# Shaping an antibody against a bacterial histidine kinase

The target is a bacterial histidine kinase, or possibly one domain of it. The site combines charged helix and strand residues with neighbouring loops, and the binder is an antibody Fv.

Target sequence: MALSETVRLSELLRKMLSFSRPDEEERHPTDINTILDEILLLHEKQLREHSIRVSSSFAEGLEKVYASKNHLRQVFLNIISNARDAMPEGGTLTVKTNGGKDNVQIQISDTGIGIREENLDKIFDAFFTTKNGRKDAGLGLSVCYGFVKDHGGDIKVESKVGSGTTFTIILPVFIPSI

Starting design: VH: QVQLQQSDAELVKPGASVKISCKASGYEFDDGLFHWVKQKPEQGLEWIGYIFLEDGETKYNEKFKGKATLTADKSSSTAYMQLNSLTSEDSAVYFCKMAQGSYWGQGTTLTVSS VL: DIVMTQSQKFMSTSLGNRVSVTCKASQNIDYRLAWFQQKPGQSPKTLIYSASTRLSGVPDRFTGSGSGTDFTLTINNVQSEDLAEYFCQQTYSSPRTFGGGTKLEIK

A model of the two together, with the target as the first chain:
């Protein structure tokens, strides 16, 4: 039978760490929409098999961010994986990008079970998880938080039990000096 | 608070059709995914299928194809299940369940009797 | 179709005890299992999804464990309101099949 989704995500992350090109670890002017398109294309069939519909709305002319492609890919994959796990009975994954004055905003929303209010302050803590914790360890969101902060950005969560969860990632636009 | 209100119990004769409704309230319905479940006494639960409210996309348990037809009315936030060519084997309690938050309706008892 | 087996149809226990309800899948379903509680005359209520994750409002005394083919719902410190039938359901593939149920009685 097919491997578990948890094992599959772990294998993807391991592959990215083991076989990543050195230039993808370095920061470059990066198109967020392109990264998101690649991720959604690779995973759309698997999401559909879990009764998850994908809806996307990407801003045209979105400013680039100065980022590690590998780190941003890992951030988005971890958040999408959490959204999938929050929709065990199916639902809708929504991915939006928008430009702000001096930033790019990425919203990843699910129609899942939501996060209990008591856990909202903890979801970025190392080793926190509600998924039994063993092979997945709960490091995904803490690593995401670290990557986003290292890029000068912010990551926020809004959630209501029974309504779903929205992660908002805010990254500063790349401003070519001189 | 999300609530699912199902239509009243039905007593019908063999060969008839029935349409069971499930009305959602307490959240925005455009994104709703509704599951339908059959429960016969002493035989447990069977998954019938689901419907997305937004565009009416469905998936059925093969056992229920031709027996059940799922539809939805986005404007009234209501999912429907029609059961056709009823026999005594269709006598059961039928539940709707919304995937978001895993909320269950109160159930609709169908009795097929001559 | 994936067959879900709950080998114990009936269980009896006393207040304060711990009980374990088991569920076995006919093939590997990873962690894609939910547990439901149905009290007499009521609709089912979802307790646990993804094998071990409690829904909001479910008491901590309910715990789920297992992966692959063997799953367990454990009820610690059993209370009188835990009188119910407990069902597992696999959410791995269509059709999303249920176990036959386990009725818990409280002496």
């Amino acid at each position: 039978m097919a491997l578990s989704e948890t094992v599959r995500l772990s294998e993807l992350l391991r592959k990215m760490l083991s076989f990543s090109r050195p230039d993808e670890e370095e920061r470059h002017p990066t198109d967020i929409n392109t990264i998101l398109d690649e991720i959604l294309l690779l995973h759309e069939k698997q999401l559909r098999e879990h009764s998850i519909r994908v809806s996307s709305s990407f801003a045209e002319g979105l400013e680039k961010v100065y980022a590690s492609k590998n780190h941003l890919r890992q951030v988005f994959l971890n958040i999408i994986s959490n959204a999938r796990d929050a929709m065990p009975e199916g639902g809708t994954l929504t991915v939006k990008t928008n430009g702000g004055k001096d930033n790019v905003q990425i919203q990843i929303s699910d129609t899942g079970i939501g996060i209990r209010e008591e856990n909202l302050d903890k979801i970025f803590d190392a080793f926190f998880t509600t998924k039994n914790g063993r092979k997945d360890a709960g490091l995904g969101l803490s690593v995401c938080y670290g990557f986003v902060k290292d890029h000068g950005g912010d990551i926020k969560v809004e959630s209501k039990v029974g309504s779903g969860t929205t992660f908002t990632i805010i990254l500063p636009v790349f401003i070519p000096s001189i | 608070q999300v609530q699912l209100q199902q239509s009243d119990a039905e007593l019908v004769k063999p060969g008839a059709s029935v349409k069971i409704s499930c009305k959602a309230s307490g959240y925005e319905f455009d994104d709703g995914l509704f599951h339908w479940v059959k429960q016969k006494p002493e035989q447990g639960l069977e998954w019938i299928g689901y419907i997305f409210l937004e565009d009416g996309e469905t998936k059925y348990n093969e056992k229920f194809k031709g027996k059940a037809t799922l539809t939805a009315d986005k404007s009234s936030s209501t999912a429907y299940m029609q059961l056709n060519s009823l026999t005594s084997e269709d006598s059961a309690v039928y539940f709707c369940k919304m995937a978001q938050g895993s909320y269950w309706g109160q159930g609709t008892t169908l009795t097929v009797s001559s | 179709d994936i067959v879900m087996t709950q080998s114990q149809k009936f269980m009896s226990t006393s207040l304060g005890n711990r009980v374990s309800v088991t569920c076995k899948a006919s093939q590997n379903i990873d962690y894609r299992l939910a547990w439901f509680q149905q009290k007499p005359g009521q609709s089912p209520k979802t307790l646990i999804y993804s094998a071990s994750t409690r829904l909001s409002g479910v008491p901590d005394r309910f715990t789920g464990s297992g992966s692959g083919t063997d799953f367990t719902l454990t009820i610690n410190n059993v209370q009188s309101e835990d009188l119910a039938e407990y069902f597992c359901q696999q959410t791995y593939s269509s059709p999303r099949t249920f176990g036959g149920g386990t009725k818990l009685e409280i002496k």

All structures and outcomes here are computed rather than measured, so real binding may differ. Numbering is sequential along each chain. Binder residues are marked heavy or light, and all others belong to the target.

## Heavy-chain contacts with charged residues

Heavy His35 hydrogen-bonds to the backbone of target Glu89, and heavy Ala99 rests against the same residue. Is combining heavy His35Lys with heavy Ala99Arg affinity-enhancing, affinity-reducing or affinity-neutral?

The prediction is strongly affinity-reducing, and no reliable binding arrangement emerges. Positive charges might seem to suit a glutamate, but heavy Lys97 already pairs with Glu89. Extra long, positive side chains may crowd it and repel one another.

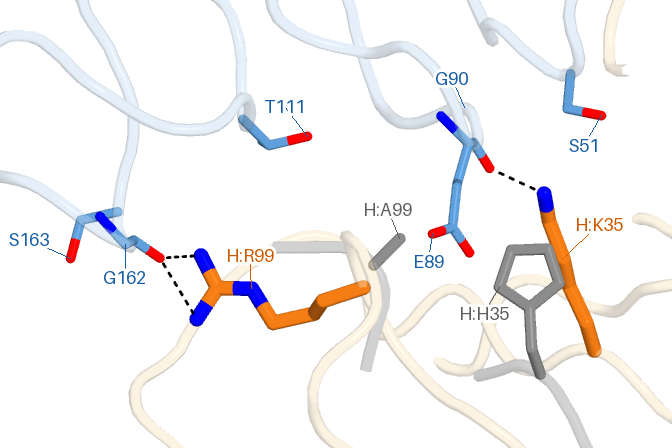
Heavy His35Lys and heavy Ala99Arg near target Glu89 and Gly90, with old side chains gray, new ones orange and target residues blue. Dashes in these pictures mark polar contacts in a single prediction; the text counts only contacts that most of the models share.

Heavy Glu57 forms salt bridges with Arg48 and Arg53, while light Leu55 has no lasting target contact. How would a version with heavy Glu57Trp and light Leu55Asp compare with the start?

Its predicted affinity is far lower, and its placement is uncertain. Lost charge pairing, added bulk or a poorly accommodated aspartate could each be responsible. The start remains the best design so far.

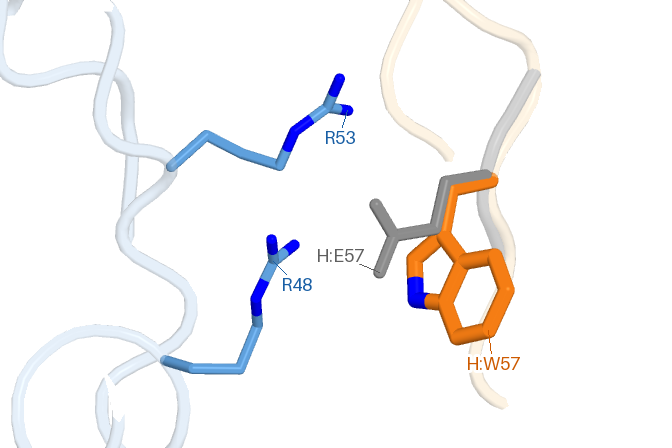
Heavy Glu57Trp, overlaid on the earlier design's pose, beside target Arg48 and Arg53.

## Around the light-chain loops

Light Ser50 grazes Asp85 and Pro88. Will light Ser50Thr let the binder engage more strongly?

No, modelled binding is about as strong, so the serine stays. Threonine brushes only Asp85, and its extra methyl group apparently finds little to do.

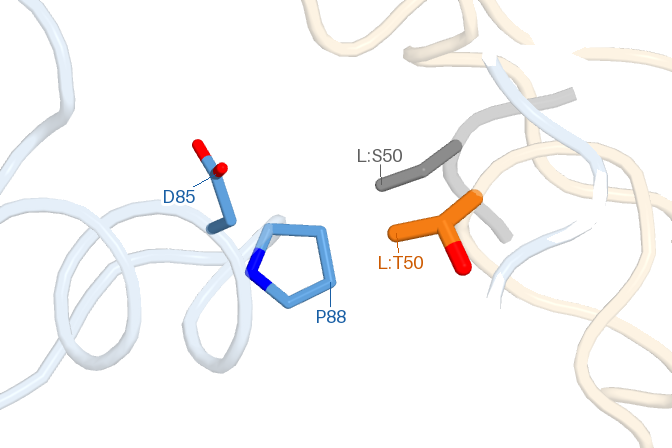
Light Ser50Thr beside target Asp85 and Pro88.

Neither heavy Phe29 nor light Ser94 holds a steady target contact. How would you categorise heavy Phe29Asn together with light Ser94Leu?

The pair is predicted to enhance affinity, and both mutations are carried forward. Light Leu94 makes a backbone hydrogen bond to Glu49, while heavy Asn29 has no stable contact. Elsewhere, heavy Glu54 gains a salt bridge to Arg53, light Arg32 gains one to Asp85, and heavy Glu57 loses its bridge to Arg48. The loops may be settling differently, though neither mutation can take sole credit.

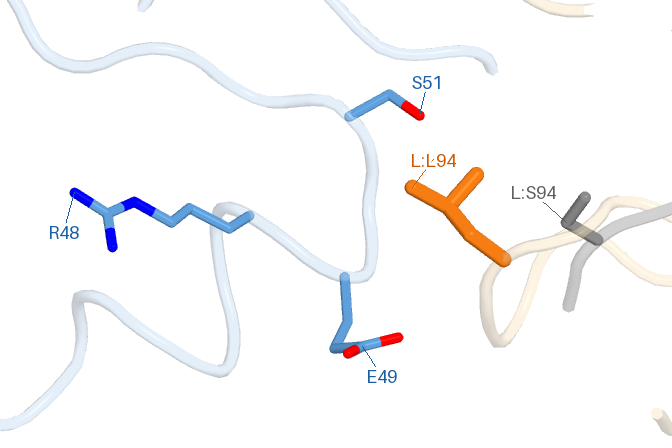
Light Ser94Leu near target Arg48, Glu49 and Ser51.

Now imagine heavy Glu54Thr and light Leu94Val, replacing the residues that have just bonded to Arg53 and Glu49. How would affinity compare with the best design so far?

Computed affinity is roughly unchanged, and neither is kept. Heavy Thr54 hydrogen-bonds to Arg53, while light Val94 only skims Glu49 and Ser51. New salt bridges, from heavy Asp31 to Arg53 and heavy Glu28 to Lys160, may offset the losses.

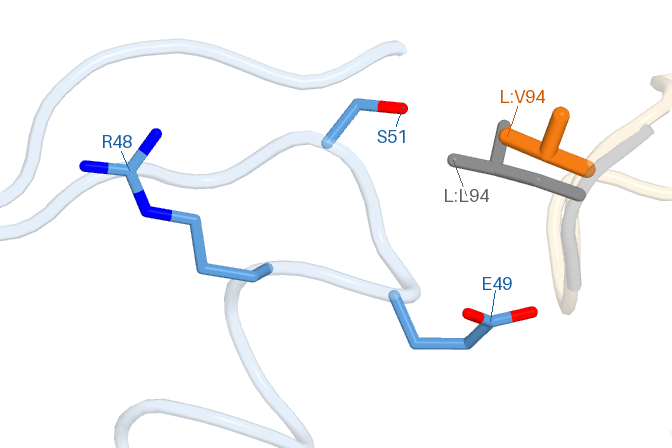
Light Leu94Val near target Arg48, Glu49 and Ser51.

Light Arg32 hydrogen-bonds to His50, pairs with Asp85, and lies against both His50 and the like-charged Arg84. Will light Arg32Trp strengthen engagement?

Yes, predicted binding is stronger, and the mutation is kept. Tryptophan packs against His50, Arg84 and Pro88, and light Tyr31 gains a hydrogen bond to Arg84. A broad, neutral ring probably relieves repulsion and covers enough surface to outweigh the lost polar bonds.

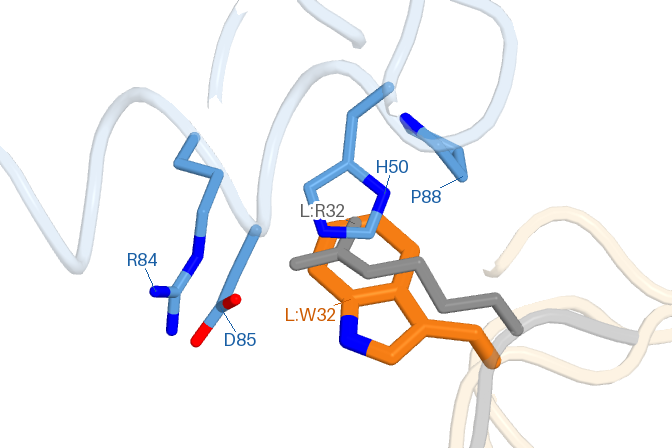
Light Arg32Trp among target His50, Arg84, Asp85 and Pro88.

With light Trp32 on that patch and light Leu94 bonded to Glu49, is light Trp32Tyr plus light Leu94Arg enhancing, reducing or neutral?

It is modelled as affinity-reducing, and both mutations are dropped. Tyrosine keeps His50 and hydrogen-bonds to Arg84 but loses Pro88, while light Arg94 bonds to the backbone of Arg48. Light Thr91 and light Tyr92 lose their backbone hydrogen bonds to His50, suggesting that one or both mutations unsettle CDR-L3.

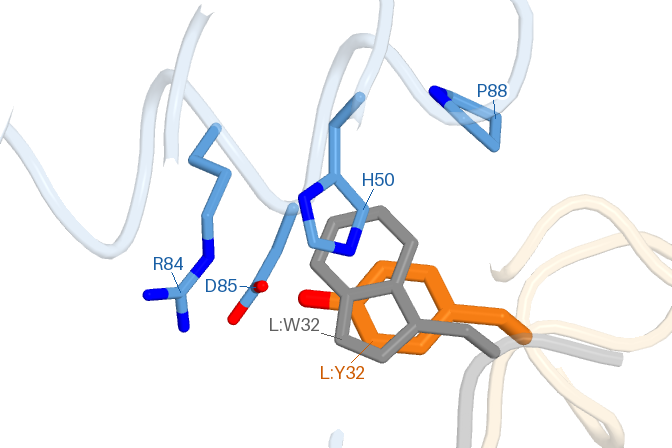
Light Trp32Tyr among target His50, Arg84, Asp85 and Pro88.

Light Thr53 just reaches Thr130, and light Leu55 has no consistent target partner. How would a version differing only by light Thr53Asn and light Leu55Tyr compare?

Its expected affinity is higher, making it the best design so far. Light Asn53 brushes Thr130, Lys131 and Asn132, light Tyr55 grazes Pro88 and Glu89, and light Ser52 gains a hydrogen bond to the backbone of Asn132. CDR-L2 may fit more closely overall, but the trial does not separate the mutations.

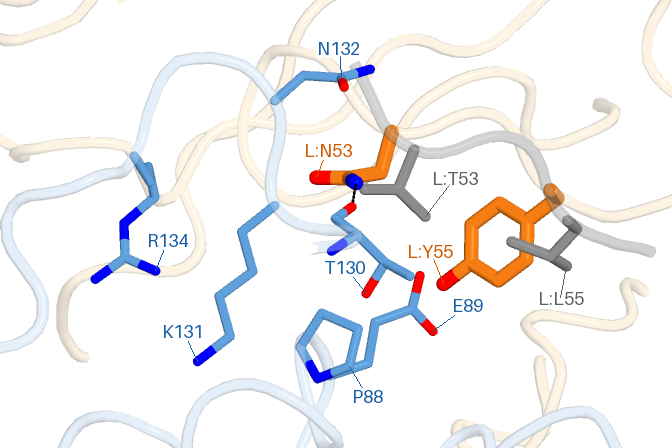
Light Thr53Asn and light Leu55Tyr near target Pro88, Glu89, Thr130, Lys131 and Asn132.

## CDR-H2 and CDR-L1

Heavy Asp55 forms a salt bridge with Arg53. Will heavy Asp55Phe make the binder hold more tightly?

No, it is predicted to hold about as tightly, and the aspartate stays. Phenylalanine hardly meets Arg53, and light Ser52 loses its bond to Asn132. Heavy Glu54 and heavy Glu57 probably supply enough negative charge.

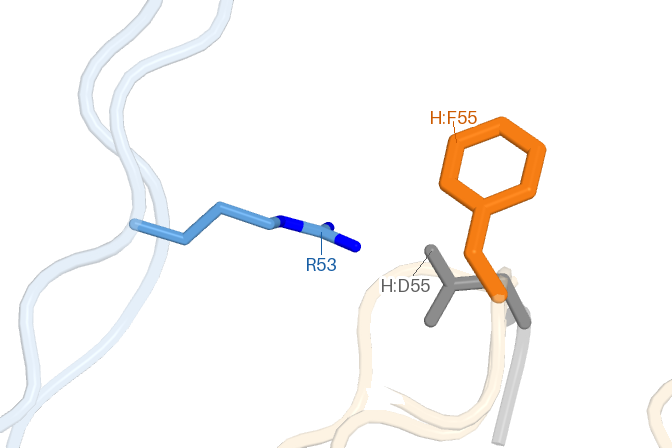
Heavy Asp55Phe beside target Arg53.

Heavy Phe52 lies against Arg53 and Gly91, and light Tyr55 skims Pro88 and Glu89. In which category does heavy Phe52Val with light Tyr55Phe belong?

The pair is computed to reduce affinity and is discarded. Valine retains only Arg53, light Phe55 has no steady contact, and heavy Glu57 loses its salt bridge to Arg53. The short, branched valine may support that arginine poorly, or the missing tyrosine hydroxyl may matter.

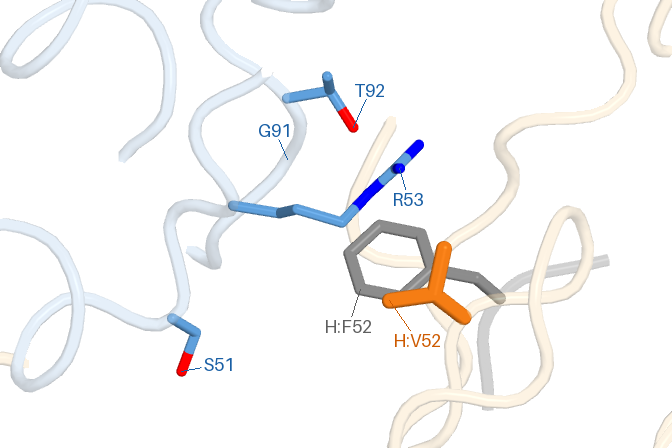
Heavy Phe52Val near target Ser51, Arg53, Gly91 and Thr92.

Light Tyr31 hydrogen-bonds to Arg84, Asp85 and Arg134, and also leans on Asp85 and Arg134. What happens to affinity with light Tyr31Glu alone?

Predicted affinity is comparable, and the tyrosine stays. Glutamate makes no lasting target contact, so the contacts do not explain why the loss is tolerated.

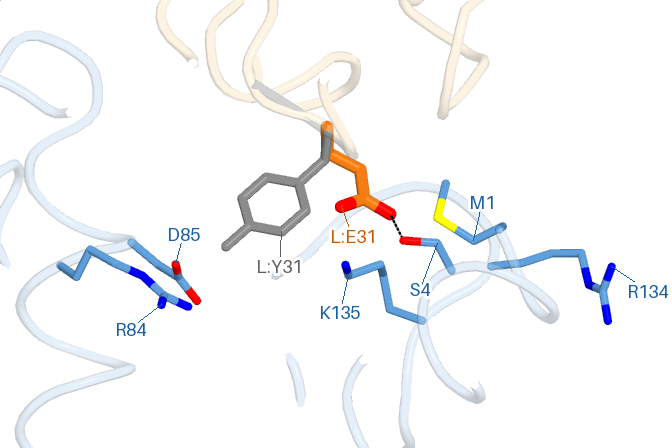
Light Tyr31Glu near target Arg84, Asp85 and Arg134.

Return to heavy Phe52, resting on Arg53 and Gly91. Will heavy Phe52Leu by itself give stronger engagement?

No, modelled binding is about the same, and the mutation is not adopted. Like valine, leucine keeps Arg53 and loses Gly91, so neither the ring nor the Gly91 contact seems essential. The earlier decline more likely reflects valine's shape, light Tyr55Phe, or both.

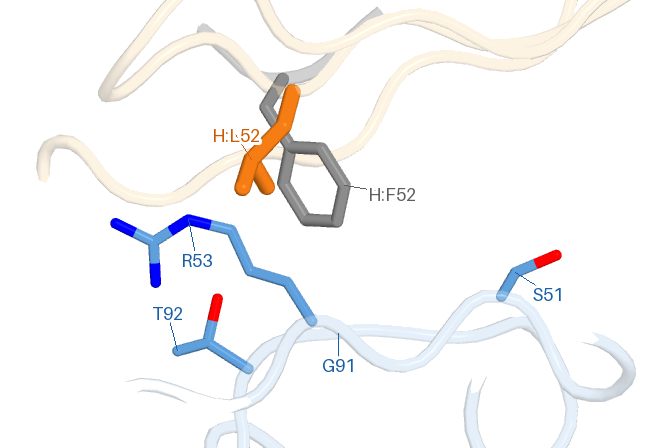
Heavy Phe52Leu near target Ser51, Arg53, Gly91 and Thr92.

## CDR-L3 and the light framework

Light Arg96 hydrogen-bonds to Ser51 and the backbones of Glu49 and His50, and also presses against His50. Does light Arg96Leu enhance affinity, reduce it or leave it alone?

The prediction is affinity-neutral, and arginine is retained. Leucine only brushes Ser51, but light Tyr92 now packs against His50 and heavy Gln100 hydrogen-bonds to Thr111, which may compensate.

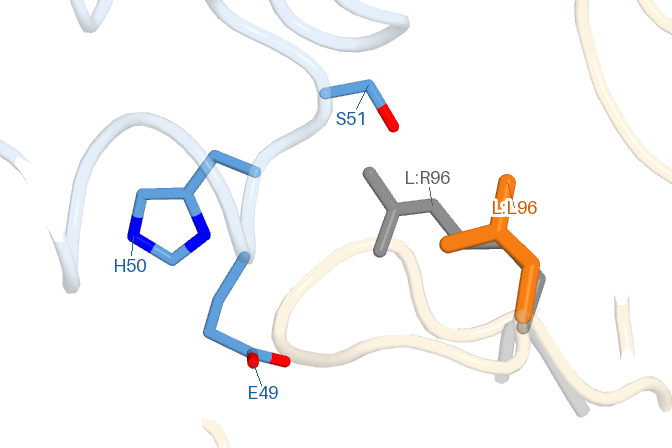
Light Arg96Leu beside target Glu49, His50 and Ser51.

Heavy Asn29 grazes Ser163, while light Tyr49, a framework residue, sits against Pro88 and Ile113. How would a version with heavy Asn29Leu and light Tyr49Val compare with the best design so far?

Its expected affinity is lower, so neither is kept. Heavy Leu29 still grazes Ser163, but light Val49 reaches only Pro88. Heavy Asp31 also loses its packing with Thr111, and heavy Glu54 its bridge to Arg53. Valine may be too short to span the patch, though the heavy-chain mutation could contribute too.

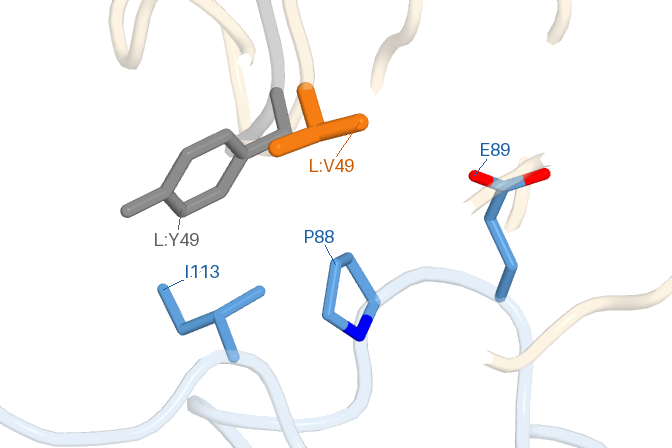
Light Tyr49Val near target Pro88, Glu89 and Ile113.

## The whole interface

The best design overall carries heavy Phe29Asn and the light-chain mutations Arg32Trp, Thr53Asn, Leu55Tyr and Ser94Leu. It is predicted to bind far better than the start, with a confidently modelled interface.

Final design: VH: QVQLQQSDAELVKPGASVKISCKASGYENDDGLFHWVKQKPEQGLEWIGYIFLEDGETKYNEKFKGKATLTADKSSSTAYMQLNSLTSEDSAVYFCKMAQGSYWGQGTTLTVSS VL: DIVMTQSQKFMSTSLGNRVSVTCKASQNIDYWLAWFQQKPGQSPKTLIYSASNRYSGVPDRFTGSGSGTDFTLTINNVQSEDLAEYFCQQTYSLPRTFGGGTKLEIK

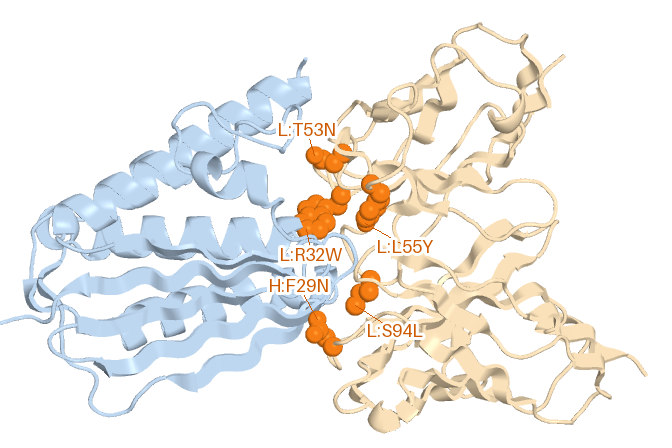
The final complex, with the target pale blue, the binder pale orange and side chains that differ from the start as orange spheres.

What does this target want from a binder? The clearest preference in the predictions is for tryptophan over arginine at light 32, placing a broad, neutral ring against His50, Arg84 and Pro88. They also favor light Leu94 beside Glu49 together with heavy Asn29, and light Asn53 together with light Tyr55, though these gains are known only as pairs.

Around target Glu89, the predictions favor keeping heavy His35 and heavy Ser102 for hydrogen bonding, heavy Lys97 for charge, and the small heavy Ala99. Target Arg53 suits an acidic CDR-H2 with a sizeable hydrophobic residue, phenylalanine or leucine, at heavy 52. Light Tyr49 spans Pro88 and Ile113.

The paired trials argue against crowding Glu89 with more positive charge, shrinking heavy 52 or light 49 to valine, combining heavy Trp57 with light Asp55, or combining light Tyr32 with light Arg94. By contrast, light Tyr31, light Arg96 and heavy Asp55 each tolerate the replacement tried, so a well-connected residue is not always essential to predicted binding.